The target is a DUF2867 domain-containing protein from Kribbella.

Target sequence: MRVLTYAEELGEALSTADEFDVKTTVGKADLREFTAGALSWSPLWMRALFAVRYVFAKALRLDTANVPITARPTPTGMDFTPGSKIGFFTVTRAEEDRYLLLEVVDNHLTGYLAMTAEPVADGNKLSLITMVKFHRKAGKGYYQVIKPFHHLIVTGMLHAGARATKP

Starting binder, a minibinder of 76 residues: MSKEERIKILLKFAYKEFNDTNIEFDRAKQARKEYAEKNGIEIDEAPSDRVDTYRSIREEELAEIKRLKKQLEAAQ

Predicted complex (target, then binder):
């Protein structure tokens, strides 16, 4: 079953997005392990990038409400109830073992992050879907500058999540 | 948004997914080749589970693209 058949709301987030991408892999992780691993991924170069972004955002008067760099959810510690928080993301929708749709909103953009898990012969097909809706031209301009780094981040999150296992 | 516009967005998504799957499929084939070389065996003797899984995923994604193309044609 494809991610596009899960919920009209997931489809609406995709349908209204200005930019979107999907990264897919196969791994043994279930949805909760995948999500926890992906959101816990925090390499040194990414932390340095966020520090630079903070300085840049302050200079341009962008939203500086920072996400804690040490958000490290566990598979069983996450609340998938709509409205709940996982790090700086808000859960908008979820179906246990199938998909999770996360949202972050600031003055310049709304970002969506969807994690999906679909059973296949050798484990799960795991997808990480990113969707962005711009509210201001400054947000769009900023996104174009960080886009190459966004691809690196998403790829890192995907593989970190796919390798995750329950302790 | 019109039905046609929605189908075009879903088709764009399906192509992005298919492109990424093809990259992973190629990587799986290369990894199998490298495994065979490292172990001194023929490629067809090396484990194919990951290659077979990506092949199956690729076929399903291609079928979805074809389905969306038919829907787009009907909506135009």
């Amino acid at each position: 079953m494809r991610v596009l058949t899960y919920a009209e709301e997931l489809g609406e987030a995709l349908s209204t997005a200005d930019e979107f991408d999907v990264k897919t892999t196969v791994g043994k992780a279930d949805l909760r392990e995948f999500t926890a691993g992906a959101l816990s991924w925090s390499p040194l170069w990414m932390r340095a990038l966020f520090a630079v972004r903070y300085v840049f955002a302050k200079a341009l008067r962008l939203d500086t409400a920072n996400v804690p760099i040490t958000a490290r959810p566990t598979p069983t510690g996450m609340d998938f109830t709509p409205g709940s928080k996982i790090g700086f993301f808000t859960v908008t929708r979820a179906e246990e073992d199938r998909y999770l749709l996360l949202e972050v909103v600031d003055n310049h953009l709304t970002g969506y992050l969807a994690m999906t898990a679909e059973p296949v012969a050798d484990g799960n097909k795991l997808s990480l879907i990113t969707m962005v809706k711009f509210h201001r031209k400054a947000g769009k301009g900023y996104y174009q500058v960080i886009k190459p780094f966004h691809h690196l981040i998403v790829t890192g999150m995907l593989h970190a999540g796919a390798r995750a296992t329950k302790p | 948004m019109s039905k046609e516009e929605r189908i075009k967005i879903l088709l764009k998504f399906a192509y992005k997914e298919f492109n990424d799957t093809n990259i992973e499929f190629d990587r799986a084939k290369q990894a199998r080749k490298e495994y065979a070389e490292k172990n001194g065996i023929e490629i067809d003797e090396a484990p194919s589970d990951r290659v077979d899984t990506y092949r199956s995923i690729r076929e399903e994604e291609l079928a979805e693209i074809k389905r969306l193309k038919k829907q787009l044609e009907a909506a135009q």

Every structure and every binding effect described here is computed, not measured in an experiment.

The first mutant carries two substitutions in helix 2 of the binder, D49F and E61K. It is strongly disfavored by the calculation, so the starting design remains the running best. In that design, binder D49 lies near target D122, a pairing of like charges, while binder E61 forms a salt bridge with target K125. The mutant's predicted placement on the target is too uncertain for its new contacts to be read. One likely factor is charge: K61 would bring a positive side chain towards the positive K125. The share of the loss due to F49 can't be separated.

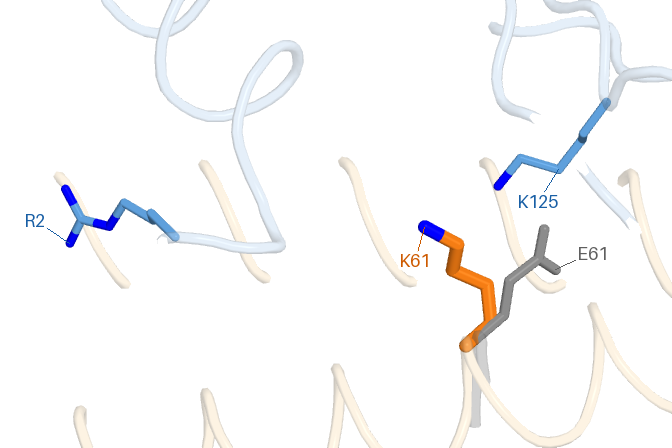
Binder substitution E61K, with the old side chain in gray, the new one in orange and target residues R2 and K125 in blue. In every panel, a dashed line is a polar contact in that particular model; the description keeps to bonds found in a majority of the models.

The next mutant combines F13M in helix 1 with D49G in helix 2. The modelled interface deteriorates, and the starting design is kept. Binder F13 sits against target L14, F20, V22 and I129, a greasy patch, and M13 touches the same four residues. G49 has no lasting contact with the target, which removes the like-charge approach to D122. Elsewhere, binder K16 gains a salt bridge with target D21, while binder I9 loses its contact with S15. The loss may reflect the exchange of an aromatic ring for a flexible chain at position 13, though the contact list alone doesn't show it.

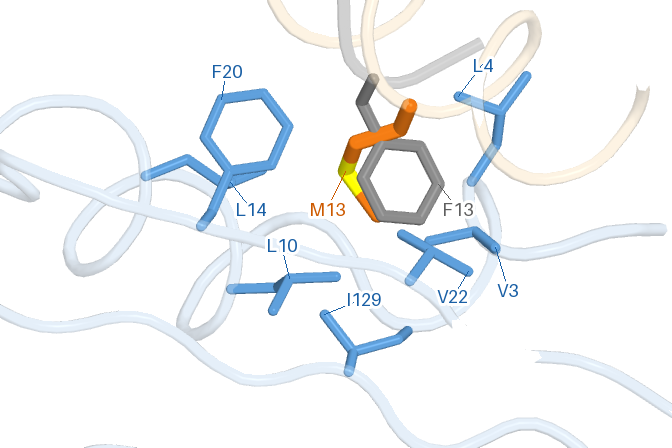
Binder substitution F13M, drawn with target residues V3, L4, L10, L14, F20, V22 and I129.

I9P in helix 1 is paired with E60Q in helix 2. This mutant is inferior by the score, and the running best does not change. Binder I9 rests against target L14, S15 and F20; P9 keeps only S15. Binder E60 lies near target E118, an unfavorable match of charges, and Q60 makes no steady contact. Losing hydrophobic contact with L14 and F20 is the probable cost, since the change at position 60 removes only a like-charge neighbor.

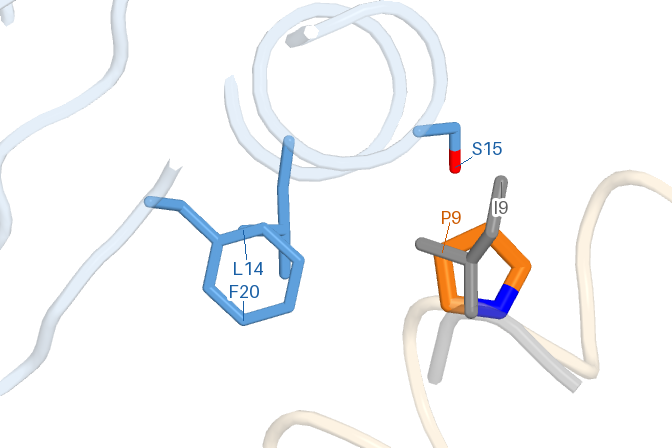
Binder substitution I9P, drawn with target residues L14, S15 and F20.

F13M returns, this time with K16E, one turn further along helix 1. Predicted affinity is much lower, and the starting design stands. Binder F13 covers target L14, F20, V22 and I129, and binder K16 lies along F20. With both changed, the model gives no trustworthy placement, so the new contacts remain unknown. F13M also occurs in the milder loss with D49G, which makes K16E a suspect here: it puts a negative charge in the neighborhood of target D21. That remains an inference, because the two substitutions arrive together.

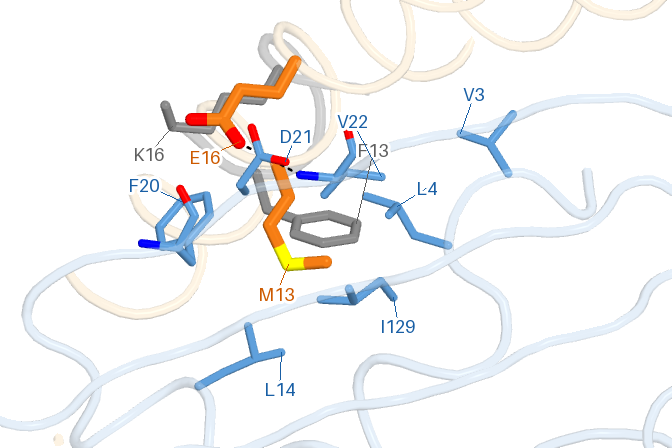
Binder substitutions F13M and K16E, drawn with target residues V3, L4, L14, F20, D21, V22 and I129.

Two conservative substitutions in helix 1, L10V and K16R, make up the following mutant. It is disfavored by the calculation, and neither change is carried forward. Binder L10 has only slight contact with target L4 and L14, whereas V10 touches A7 instead. Binder K16 rests on target F20; R16 keeps that contact, adds V22, and hydrogen-bonds to the backbone of F20. On paper position 16 gains, so the contacts don't explain the result.

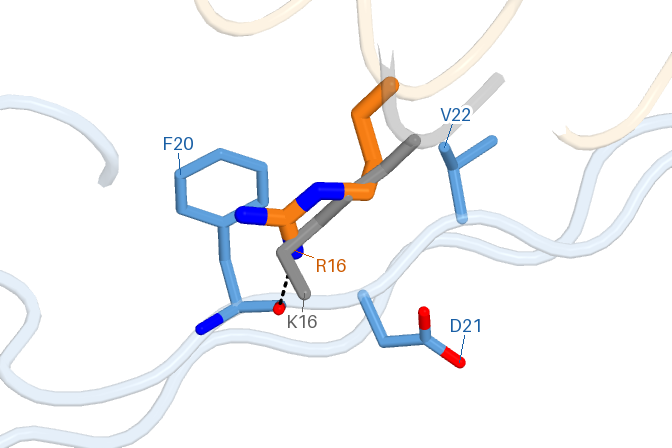
Binder substitution K16R, drawn with target residues F20, D21 and V22.

E17G in helix 1 and E61K in helix 2 come together next. The modelled interface deteriorates severely, leaving the starting design in place. Binder E17 forms salt bridges with target R2 and K125, and binder E61 forms another with K125. No reliable arrangement is predicted for the mutant. Glycine has no side chain to carry a charge and lysine reverses one, so both acidic partners of K125 are gone, which probably matters. The pair can't be divided into separate effects.

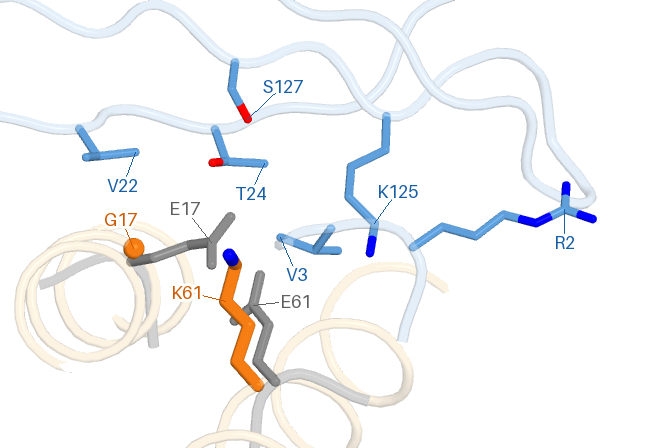
Binder substitutions E17G and E61K, drawn with target residues R2, V3, V22, T24, K125 and S127.

F13A is now joined by E24R, both in helix 1. The mutant is far inferior by the score and is set aside. Binder F13 fills space against target L14, F20, V22 and I129, while binder E24 has only fleeting contact with T24 and T25. The predicted pose is too unsure to show what A13 and R24 do. Alanine is much smaller than phenylalanine and would likely leave part of the hydrophobic patch uncovered, though E24R may contribute to the loss.

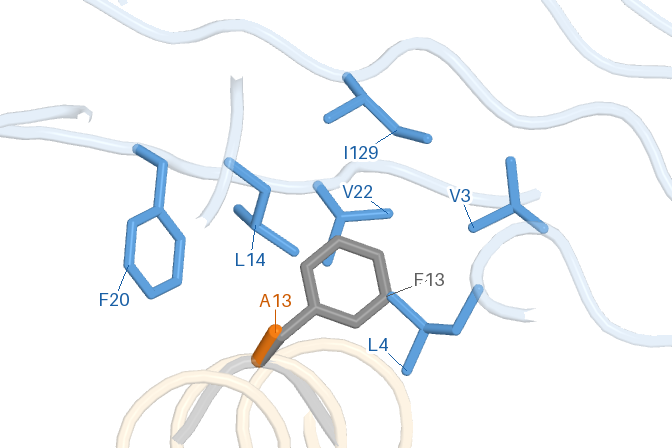
Binder substitution F13A, laid onto the earlier design's pose, with target residues V3, L4, L14, F20, V22 and I129.

E17I and E61A both replace an acid with an uncharged side chain. Predicted affinity falls heavily, and the running best is unchanged. Binder E17 pairs with target R2 and K125, and E61 also pairs with K125. The new side chains can't be placed with any confidence. Neither isoleucine nor alanine can form a salt bridge, so K125 probably loses both charged partners. Which loss weighs more is not shown.

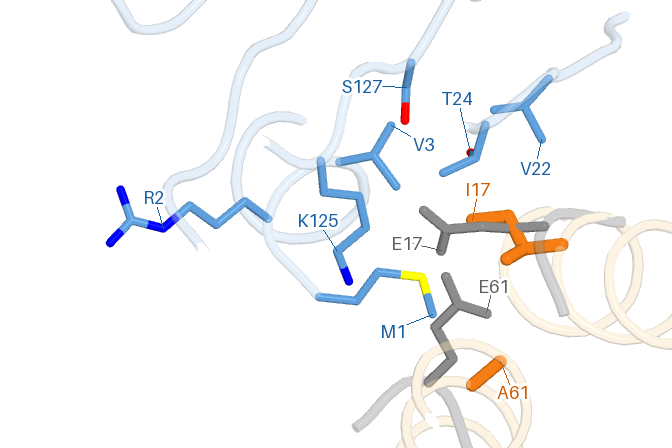
Binder substitutions E17I and E61A, drawn with target residues M1, R2, V3, V22, T24, K125 and S127.

I9G and E17K lie two turns apart on helix 1. Together they are strongly disfavored by the calculation, and the starting design persists. Binder I9 touches target L14, S15 and F20, and binder E17 holds salt bridges to R2 and K125. Once more the model commits to no clear pose. The mutant gives up a hydrophobic side chain at position 9 and sets a positive one near two positive target residues at position 17; either or both could be responsible.

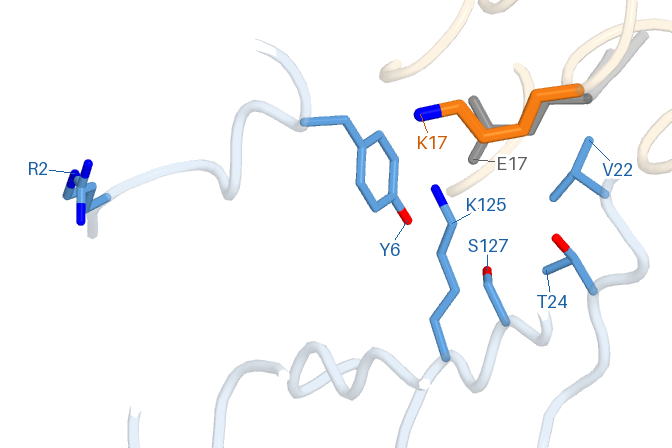
Binder substitution E17K, drawn with target residues R2, Y6, V22, T24, K125 and S127.

The next pair, also in helix 1, is F13L with I23E. This mutant scores as inferior to the running best, which stays as it was. Binder F13 contacts target L14, F20, V22 and I129. L13 holds on to F20 and V22 and picks up Y6, but loses L14 and I129. At position 23, neither the isoleucine nor the glutamate has a steady target contact. The smaller, non-aromatic leucine likely covers the patch less fully, although an effect of I23E can't be excluded.

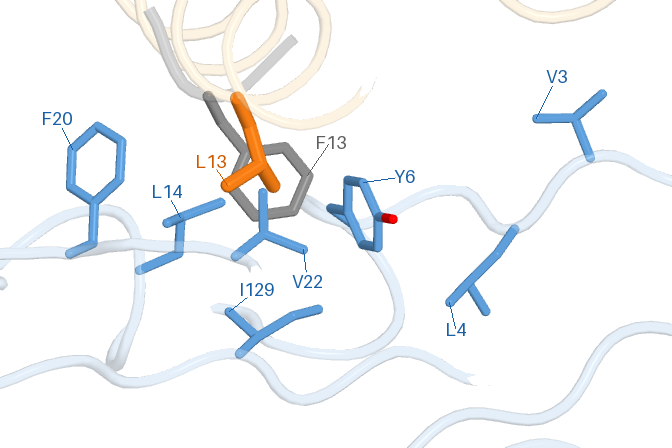
Binder substitution F13L, drawn with target residues V3, L4, Y6, L14, F20, V22 and I129.

F13A appears again, now beside E17D. The modelled interface is much worse, and the starting design is retained. Binder F13 provides the hydrophobic contacts with target L14, F20, V22 and I129, and binder E17 the salt bridges with R2 and K125. The mutant's pose is not predicted with confidence. Aspartate keeps the negative charge but is shorter than glutamate, and alanine is far smaller than phenylalanine, so reduced reach at both positions is a plausible cause.

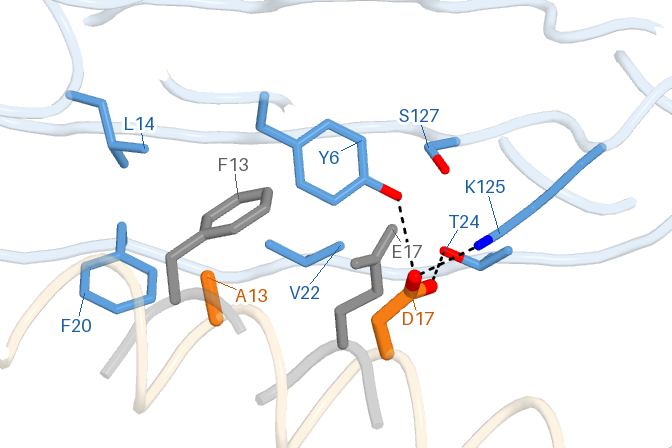
Binder substitutions E17D and F13A, drawn with target residues Y6, L14, F20, V22, T24, K125 and S127.

Two larger changes of character in helix 1, F13W and K16L, form the next mutant. It is favored by the calculation and becomes the running best, with both substitutions carried forward. Binder F13 touches target L14, F20, V22 and I129; W13 gives up F20 but reaches V3, Y6, A7 and L10 as well as L14, V22 and I129. Binder K16 meets only F20, while L16 also meets D21 and V22. Binder D20 gains a salt bridge with target K23, and binder T53 loses V26 and V120. The broader hydrophobic coverage probably outweighs that loss, but the gain belongs to the pair.

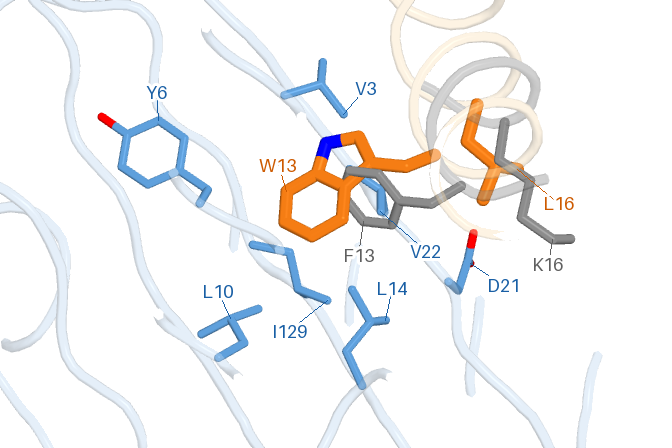
Binder substitutions F13W and K16L, drawn with target residues V3, Y6, L10, L14, D21, V22 and I129.

W13Y and L16Y place a tyrosine at each of those two positions. Predicted affinity drops sharply, so W13 and L16 stay. Binder W13 spans target V3, Y6, A7, L10, L14, V22 and I129; Y13 gains L4 but loses Y6, A7 and L10. Binder L16 touches F20, D21 and V22, whereas Y16 retains only F20. Binder I9 also loses F20. Tyrosine is smaller than tryptophan and more polar than leucine, which may suit this greasy surface less well.

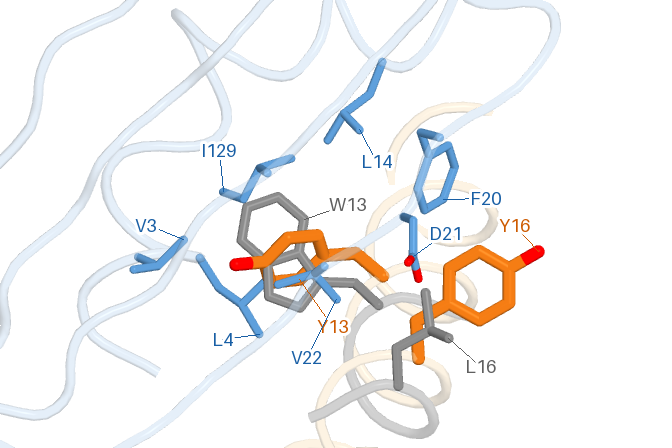
Binder substitutions W13Y and L16Y, drawn with target residues V3, L4, L14, F20, D21, V22 and I129.

D20S in helix 1 comes with I57L in helix 2. The mutant is superior by the score, and S20 and L57 join W13 and L16 in the running best. Binder D20 has a salt bridge with target K23 and a hydrogen bond to the backbone of T24; S20 keeps the hydrogen bond and still touches K23, without the charge pairing. Binder I57 contacts V120 and K125, L57 only K125. These local changes look like losses. The gains are elsewhere: binder W13 regains F20, and binder E24 touches T25 and hydrogen-bonds to H159. They may account for the improvement, but neither substitution can be credited alone.

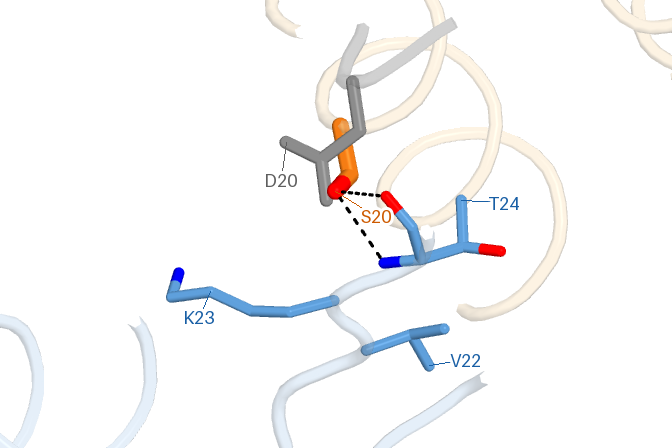
Binder substitution D20S, drawn with target residues V22, K23 and T24.

L10Q in helix 1 and D49Q in helix 2 leave the score essentially level, and the running best is not replaced. Binder L10 rests against target L4, a contact that Q10 doesn't keep. Binder D49 sits near D122 with the same charge; Q49 touches D122 and hydrogen-bonds to it. A lost hydrophobic contact and an eased charge clash could offset each other, though the trial can't confirm it.

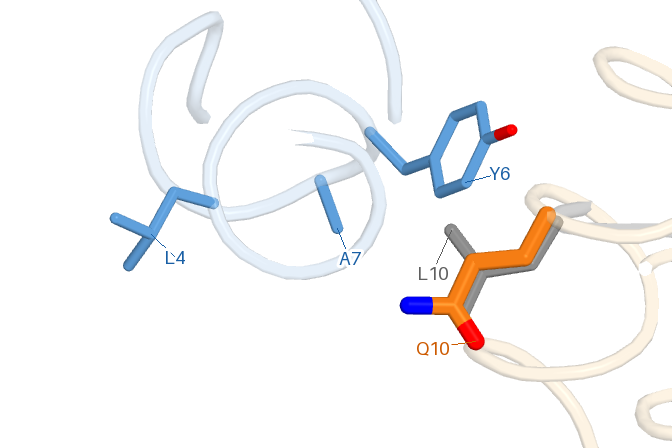
Binder substitution L10Q, drawn with target residues L4, Y6 and A7.

With D49K and E60L, both in helix 2, the calculation again finds no real difference, and the running best is kept. Binder D49 faces the like charge of target D122, while K49 touches D122 with an opposite charge. Binder E60 has no steady contact, and L60 reaches target M1. Binder R6 also gains contact with E8. These apparent gains bring no predicted benefit, which the contacts don't explain.

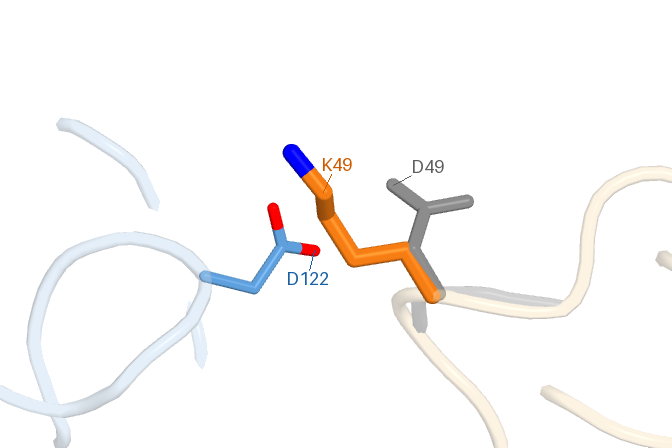
Binder substitution D49K, drawn with target residue D122.

I9S in helix 1 and E64R in helix 2 form another mutant. The modelled interface deteriorates greatly, and neither change is accepted. Binder I9 lies against target L14, S15 and F20; S9 has only a trace of contact with F20, and binder W13 loses F20 too. Binder E64 touches V3, and R64 adds L4. Since position 64 gains contact, the small, polar serine at position 9 is the likelier cause, though not a proven one.

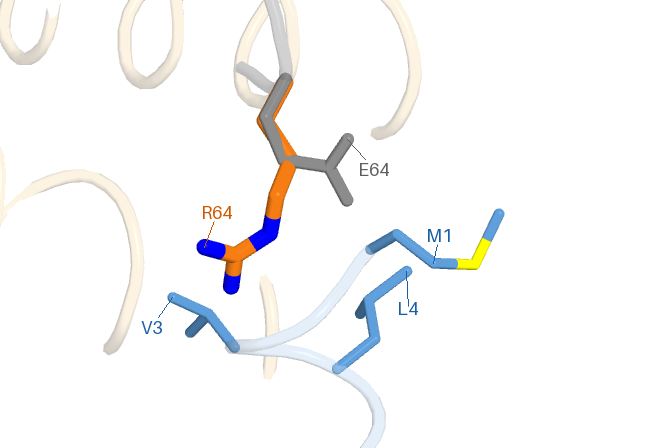
Binder substitution E64R, drawn with target residues M1, V3 and L4.

The best design overall is therefore the starting binder with F13W, K16L, D20S and I57L, and it is predicted to be far superior to the start.

Final binder: MSKEERIKILLKWAYLEFNSTNIEFDRAKQARKEYAEKNGIEIDEAPSDRVDTYRSLREEELAEIKRLKKQLEAAQ

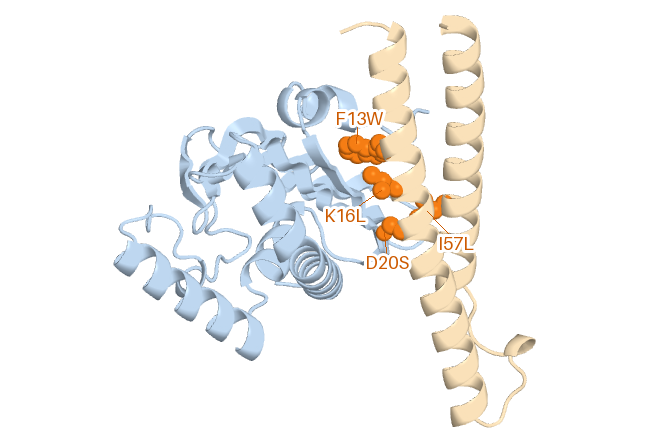
The whole final complex, with the target in pale blue, the binder in pale orange and the side chains that differ from the start as orange spheres.

What this target appears to want is a greasy face on helix 1, flanked by acids. The predictions favor a large aromatic side chain at binder position 13, over target L10, L14, F20, V22 and I129. Tryptophan is in the best design, while methionine, leucine, alanine and tyrosine all appear in mutants that score worse, always with a second substitution. Position 9 favors isoleucine against L14, S15 and F20; proline, glycine and serine all accompany losses. At position 16, leucine suits F20, D21 and V22, whereas glutamate, arginine and tyrosine do not appear in any improved mutant.

Near K125, the predictions favor keeping glutamate at binder positions 17 and 61. Every replacement tried at either is part of a large loss, so neutral or positive side chains are best avoided there, and even the shorter aspartate at 17 is doubtful. At position 20, a small polar serine can keep the hydrogen bond to the backbone of T24. Leucine at 57 is acceptable alongside it.

Position 49 seems more tolerant: glutamine and lysine, each tested with a partner, leave the score level, so easing the charge clash with D122 has no clear payoff. Binder R50 and Y54 hydrogen-bond to the backbone of V26 in the final model, but neither was varied, so keeping them is a cautious choice rather than a tested lesson.